Designing a nanobody against a DUF4440 domain-containing protein

An arginine on a loop is the landmark of this site on the target, a DUF4440 domain-containing protein. Near it lie small alanines and glycines and a patch of larger hydrophobic side chains. All the structures and binding outcomes here come from computation, not experiment.

The target sequence is MDITAEHEVHHLHDKLQAWFRADVGADALDDLMAHFCADFSMVGIAGRRLDRNAVQALFAGGHGARPGLQISIEAVQAVDALSPLAVLRYREGHSLDGGRPTWRESLAVLRQEQGRWRWLALHEVPMA

The binder starts as QVQLQESGGGLVQPGGSLRLSCAASGFTFSSYNMYWVRQAPEKGLEWVSTISANSGITYYKDSVKGRFTVSRDNAKNTLYLQMNSLKPEDAAQYYCAKFNKYGDIFDYASSSRGQGTQVTVSS

A model of the two together, with the target as the first chain:
Amino acid sequence: MDITAEHEVHHLHDKLQAWFRADVGADALDDLMAHFCADFSMVGIAGRRLDRNAVQALFAGGHGARPGLQISIEAVQAVDALSPLAVLRYREGHSLDGGRPTWRESLAVLRQEQGRWRWLALHEVPMA
Amino acid sequence: QVQLQESGGGLVQPGGSLRLSCAASGFTFSSYNMYWVRQAPEKGLEWVSTISANSGITYYKDSVKGRFTVSRDNAKNTLYLQMNSLKPEDAAQYYCAKFNKYGDIFDYASSSRGQGTQVTVSS
Repeated sequence: MDITAEHEVHHLHDKLQAWFRADVGADALDDLMAHFCADFSMVGIAGRRLDRNAVQALFAGGHGARPGLQISIEAVQAVDALSPLAVLRYREGHSLDGGRPTWRESLAVLRQEQGRWRWLALHEVPMA
Repeated sequence: QVQLQESGGGLVQPGGSLRLSCAASGFTFSSYNMYWVRQAPEKGLEWVSTISANSGITYYKDSVKGRFTVSRDNAKNTLYLQMNSLKPEDAAQYYCAKFNKYGDIFDYASSSRGQGTQVTVSS
């Protein structure tokens, strides 16, 4: 069964929500990290560049740290989706304990590896 | 405000031991997961170990499992890393880090760390 790049965007963020809420156990860290290419990098909304090791450190520190986290993914749109690469835009909202969400626009590059889409690059920009 | 001060680094021979400490202030230490990261020269930041706020869950990078032990004393606002059987590849600047549970999950301003303490392993 082929999973679309759009589905992968939703799938990763469902897992991130579950991870930060501790809806899954600590042994799920390797499964979470398997979504990322070995050469993954990103720039988050604070403008800091992160490699895969830095992202793993952030996730390891964050297990169960946000029990009220809700992540909303909206407006997923393929800019170009030609195997083995997909370039997508989407909006991502975070709220904590029902508070006001913060939003960002994201541009992501995914690469198909061994029949699944993995994250190669991600840039996030905060929305006003 | 948030202050983290690492100590306990030094020069040790292969097979030796060191105990790192991290003194925390400016936040409610017992409410936050804490973790150790390290950085060797010309290398990226590498996660080493994590301990949950209530000390109930610990995690280790595979290459240090069985050799390193993370612990915390919430009454003293102190995080520890006991490092045994040290190898040359463990040489790095070691930092303790506080997870910012109110920031963005990918926001590195959401993670505070101290100035670090140097661990050097040489024959």

Numbering runs sequentially along each chain, not by an antibody scheme. At the start, the binder's CDR3 loop hydrogen-bonds through its backbone to that arginine, target R66, while CDR1, CDR2 and the framework gather around target A60 and G61. Each round mutates the working design, the best so far, and is compared with it.

Would D104E make the binder better? Probably not; it is predicted to bind worse. In CDR3, D104 rests against target I45, hydrogen-bonds through its backbone to target R66 and forms a salt bridge with target R104, close to the target's acidic E124. Glutamate keeps the charge but adds a carbon, so reach may matter here, although the variant cannot be placed reliably enough to tell. D104 stays.

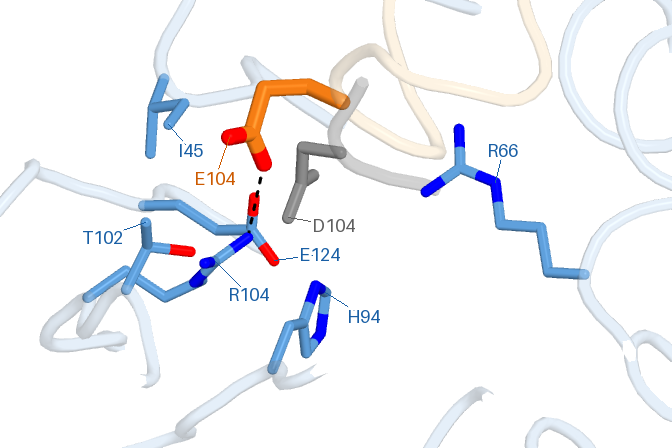
D104E is shown with the old side chain in gray, the new one in orange and target residues, including I45, R66, R104 and E124, in blue. The close-ups each come from a single predicted structure, whose polar contacts are dashed; only those that persist from model to model count as bonds in the text.

Is the T50F variant expected to keep, gain or lose binding? It is likely to lose binding. T50 in CDR2 sits against target A60 and hydrogen-bonds to its backbone. Phenylalanine has no hydroxyl and may be too bulky so near the target's main chain, though its own contacts are uncertain. T50 stays.

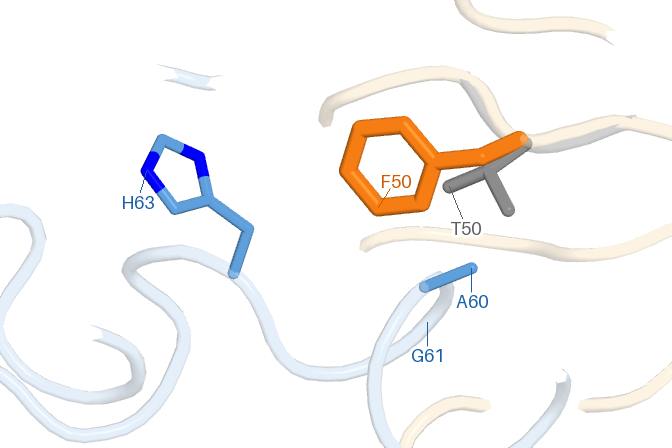
T50F is overlaid on the earlier design's pose beside target A60, G61 and H63.

What do F106I and S110D together do to affinity? They are predicted to reduce it. In CDR3, F106 lies against target M42 and F59, while S110 has no lasting contact. Isoleucine may fill that hydrophobic space less well than a ring, but the variant has no dependable model and the added charge could also be responsible. Neither mutation is kept.

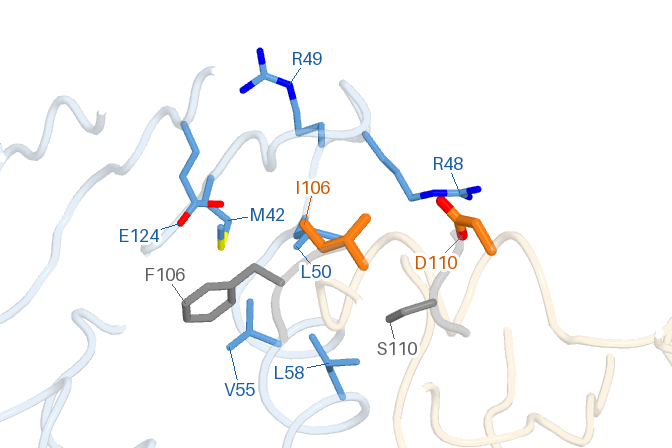
F106I and S110D are overlaid on the earlier pose near target M42, R48, L50 and L58.

Is it true that D107K with Y108W would impair recognition of the target? Yes, recognition is expected to suffer. In CDR3, D107 only grazes target A46, and Y108 leans on target L50 and L58. The pair reverses a charge and enlarges a ring, and with no trustworthy placement of the variant, the contacts cannot say which matters. Both are dropped.

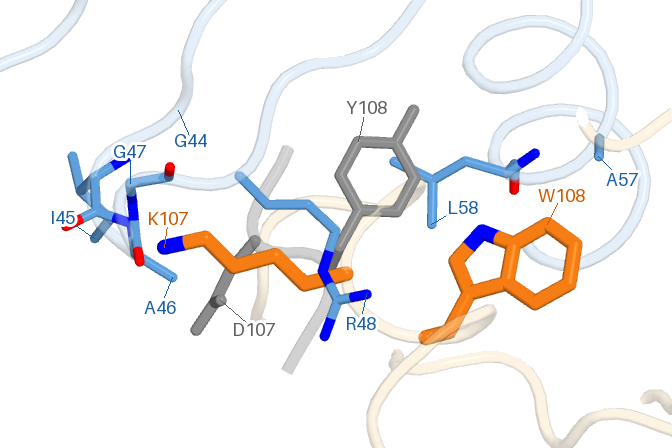
D107K and Y108W are overlaid on the earlier pose near target A46, R48, A57 and L58.

Would G103A with D104L improve the binder? Probably not; modelled binding is weaker. Both original CDR3 residues hydrogen-bond to target R66 through their backbones. The new arrangement is unresolved, but leucine cannot form the salt bridge to target R104, and alanine may restrict a bend that glycine allows. The starting sequence remains the working design.

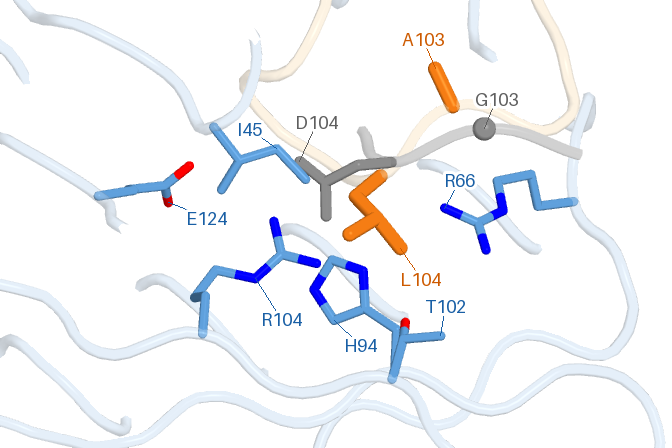
G103A and D104L appear with target I45, R66, R104 and E124.

Should a variant with F99Y and Y108D keep, gain or lose binding? It is predicted to gain a great deal. In CDR3, F99 contacts target F20, L58, G61, G62 and A65. Tyrosine gives up L58, keeps the rest, and both touches and hydrogen-bonds to target R66. Binder D108 still meets target L50 and L58, as Y108 does. The new bond is a plausible cause, but this round does not separate the mutations. Both enter the working design.

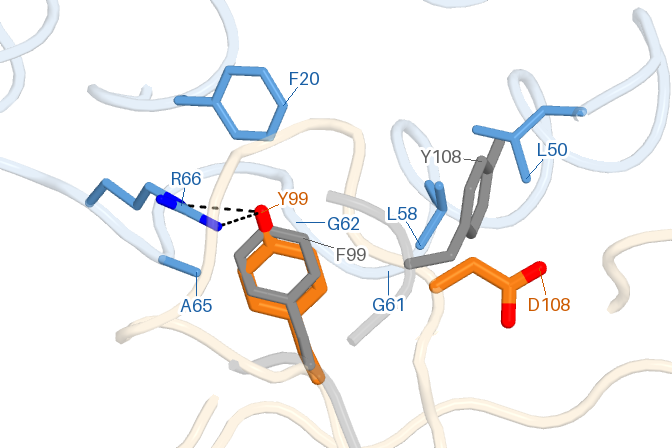
F99Y and Y108D appear with target F20, L50, L58, G61 and R66.

What does Y99Q do to affinity for the target? It sharply reduces predicted affinity. Binder Y99 spans target F20, G61, G62, A65 and R66, whereas glutamine retains only A65 and makes no bond to R66. Binder N33 also loses its hydrogen bond to the backbone of target G61. A polar tip apparently cannot replace a broad ring lying against small residues, and Y99 stays.

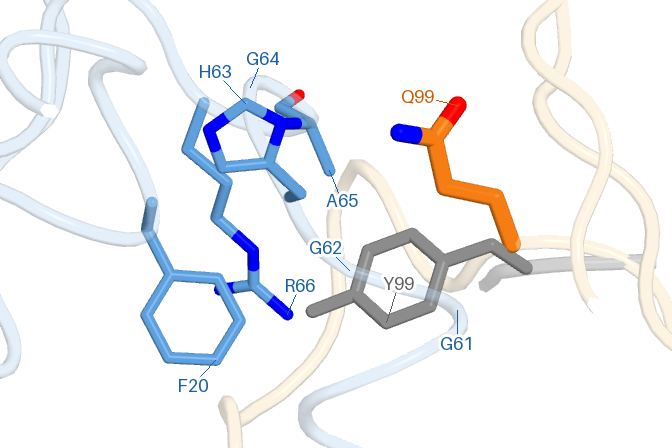
Y99Q appears with target F20, G61, G62, A65 and R66.

Is it true that Y99Q with K101Y would impair recognition? Yes, the computed loss is large. K101 in CDR3 only brushes target A65 and R66 in this working design, and the variant has no well-defined position on the target. Since Y99Q alone is already costly, the most to conclude is that a tyrosine two places along does not rescue it. Neither is kept.

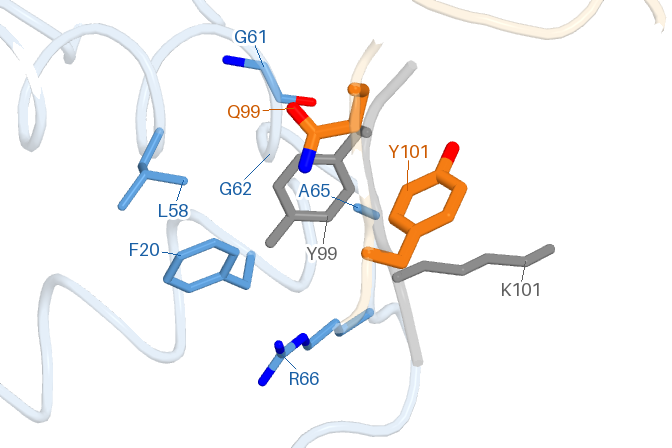
Y99Q and K101Y appear with target F20, G61, A65 and R66.

Would I57T with F106Y make the binder better? Probably, yes; predicted binding improves. Binder F106 contacts target M42, L50, V55 and F59. Tyrosine keeps M42 and F59, trades the others for target L16, E92, H94 and E124, and hydrogen-bonds to E92. Binder D107 also gains a salt bridge with target R48. In CDR2, position 57 goes from no stable contact to grazing target A26. A hydroxyl finding a partner in a partly polar pocket seems the likelier cause, though it is not tested alone. Both mutations are carried forward.

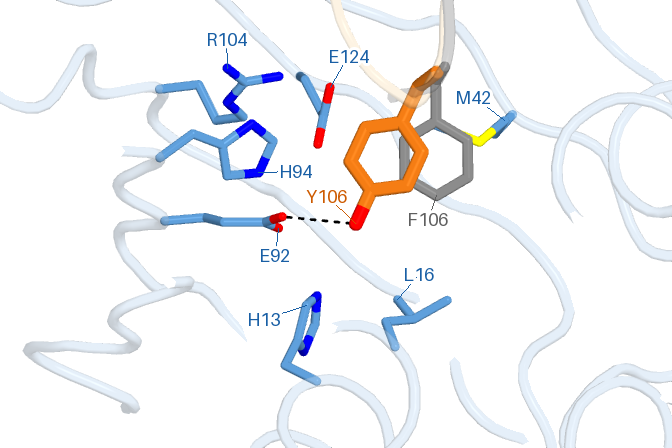
F106Y appears with target H13, L16, M42, E92, H94 and E124.

Is Y99L expected to keep, gain or lose binding? It is expected to lose heavily. Binder Y99 now covers target G61, G62, A65 and R66 and hydrogen-bonds to R66, while the leucine variant yields no reliable complex. Taken with glutamine, this suggests that neither hydrophobicity nor polarity is enough without the flat ring. Y99 stays.

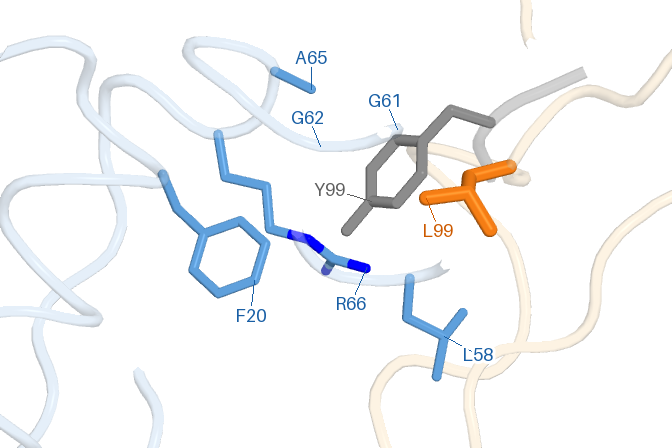
Y99L is overlaid on the earlier pose near target G61, G62, A65 and R66.

What happens to affinity with I105T and D108F? Predicted affinity falls steeply. In CDR3, T105 keeps the isoleucine's contacts with target F20, R66 and H94 and adds hydrogen bonds to R66 and H94. Binder F108 adds target A57 to the aspartate's L50 and L58. However, binder Y99 no longer packs against target R66, nor binder Y106 against target F59. The local gains may come at the cost of unsettling those tyrosines. Both mutations are dropped.

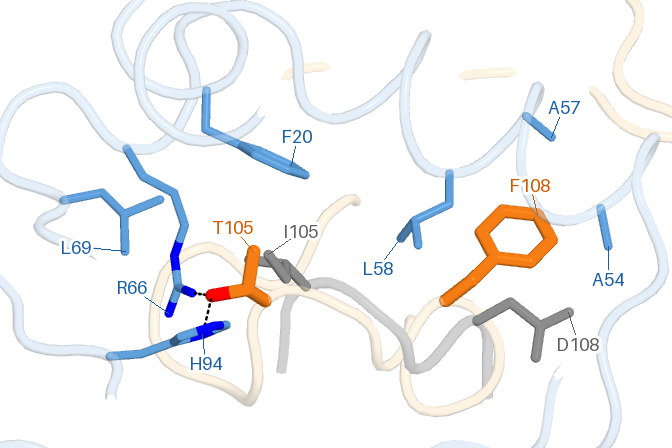
I105T and D108F appear with target F20, A57, L58, R66 and H94.

Is it true that N100G with Y106I would impair recognition? Yes, and severely, according to the prediction. In CDR3, the N100 backbone bonds to target R66, and Y106 occupies the pocket around target M42 and E92. Glycine may loosen the loop, and isoleucine has neither ring nor hydroxyl, but the variant's placement is too uncertain to confirm either idea. The working design stands.

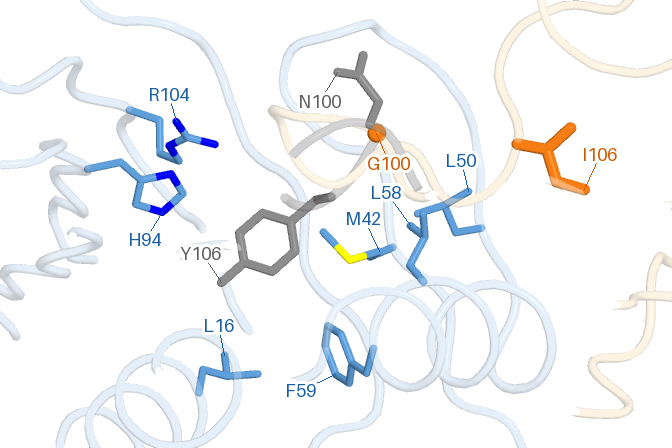
N100G and Y106I are overlaid on the earlier pose near target L16, M42, F59 and H94.

Would Y59L with Y99R make a better binder? Probably not; computed binding is worse. Y59 in CDR2 touches target W19, A26 and H63 and hydrogen-bonds to H63, while leucine reaches only A26. Binder R99 keeps target G61 and bonds to the backbone of target L58, but replaces the tyrosine's bond to target R66 with a nearby like charge. Elsewhere, binder Y102 gains a backbone bond to R66, while binder N33 and A109 lose their links to target G61 and R48, respectively. Repulsion and reduced packing may both contribute. Neither mutation is kept.

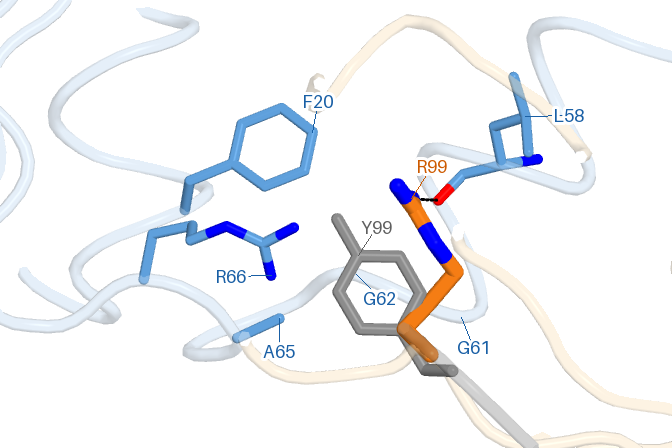
Y99R appears with target F20, L58, G61 and R66.

Should K101M keep, gain or lose binding? A large loss is predicted. Binder K101 lies against target A65 and bonds through its backbone to target R66, whereas methionine merely skims these and target L96. Further along CDR3, Y106 loses contact with target L16 and E92, including its hydrogen bond. Lysine may therefore help hold the whole loop in position, and it stays.

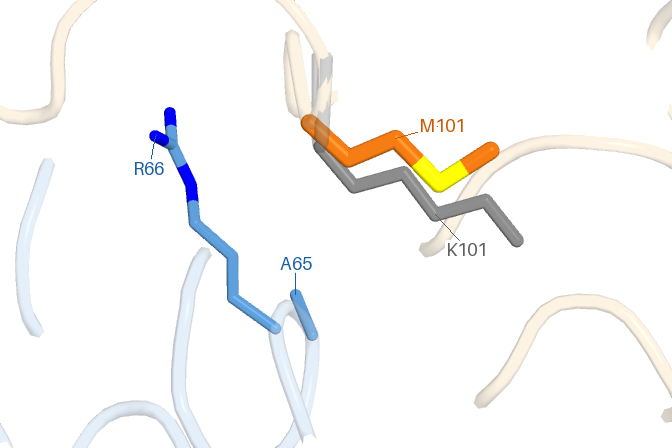
K101M appears with target A65 and R66.

What do I105T and Y106I do to affinity? They are expected to reduce it greatly. Binder I105 nestles against target F20, R66 and H94, next to binder Y106 and its bond to target E92. Shrinking both side chains plausibly leaves the pocket underfilled, although no firm structure emerges. Every variant with isoleucine at 106 fares poorly, but always alongside another mutation. Both are dropped.

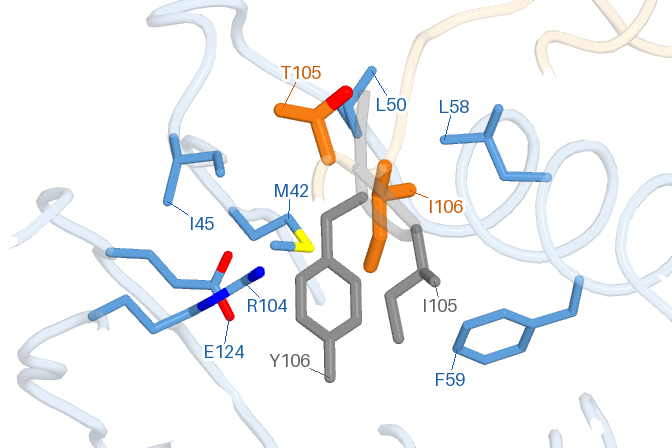
I105T and Y106I appear with target M42, I45, L50, F59 and E124.

Is it true that Y99E with D104G would impair recognition? Yes, a major loss is predicted. The binder gives up the ring that meets target G61, G62, A65 and R66, along with the carboxylate that pairs with target R104. Glutamate could in principle attract R66, but the variant cannot be positioned with confidence, so nothing shows such a pairing. The working design is unchanged.

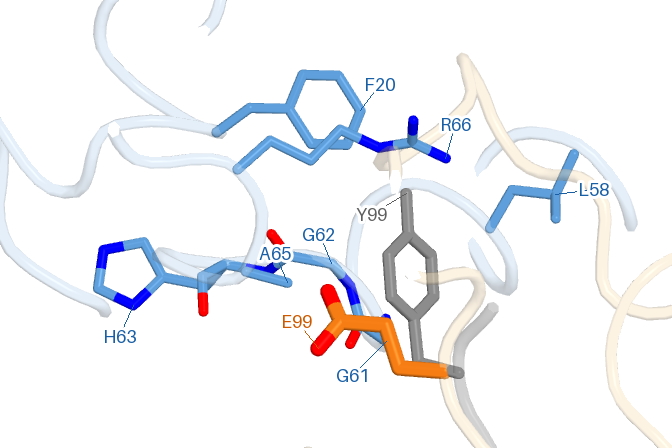
Y99E is overlaid on the earlier pose near target G61, G62, A65 and R66.

Would A109D make the binder better? Probably, yes; it is predicted to bind better. A109 in CDR3 rests against target R48, while aspartate makes only glancing contact with it, so the contacts do not explain the gain. Longer-range attraction to the arginine is possible, though D109 shows no salt bridge. The mutation is kept.

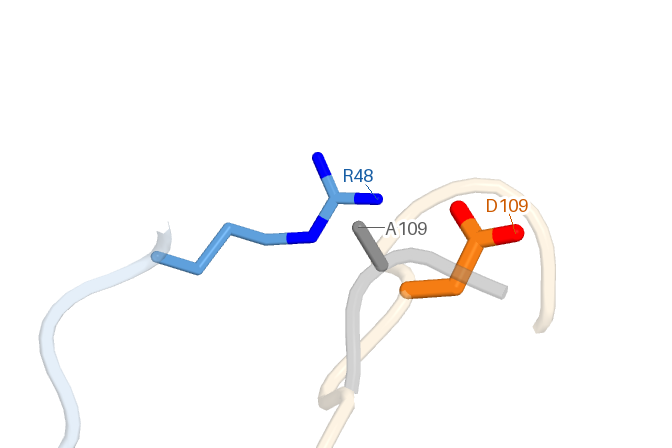
A109D appears with target R48.

The best design overall carries I57T, F99Y, F106Y, Y108D and A109D. It is predicted to bind far better than the start, and its interface is modelled with confidence.

Its sequence is QVQLQESGGGLVQPGGSLRLSCAASGFTFSSYNMYWVRQAPEKGLEWVSTISANSGTTYYKDSVKGRFTVSRDNAKNTLYLQMNSLKPEDAAQYYCAKYNKYGDIYDDDSSSRGQGTQVTVSS

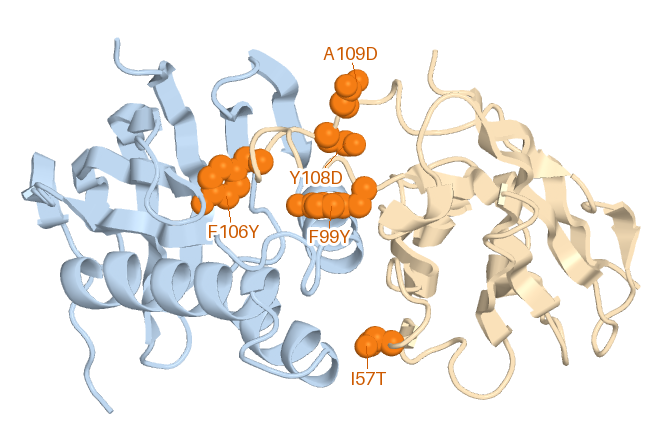
The whole final complex is shown with the target in pale blue, the binder in pale orange and the side chains that differ from the start as orange spheres.

The predictions favor a binder whose CDR3 carries the interface, with tyrosines at 99 and 106. Each combines a ring for packing with a hydroxyl for bonding: Y99 lies across target G61, G62 and A65 and bonds to R66, while Y106 sits among target L16, M42 and F59 and, in the final model, bonds to H13 and E92. Between them, the favored binder keeps lysine at 101, hydrophobic isoleucine at 105, and backbone bonds from 100, 101 and 103 to target R66. Its aspartates at 104 and 107 pair with target R104 and R48, respectively. Aspartate is also favored at 109 and, less certainly, at 108. Outside CDR3, the binder's small polar N33 and T50 hold the target's backbone, while Y35, W47 and Y59 supply aromatic packing.

The predictions argue against a nonaromatic residue at binder position 99, a bulky ring at 50, methionine at 101 and even the modest lengthening of D104. Paired mutations also caution against isoleucine at 106, threonine at 105 and a positive charge at 107. Extra contacts at one position are no assurance of better predicted binding when the rest of CDR3 shifts to accommodate them.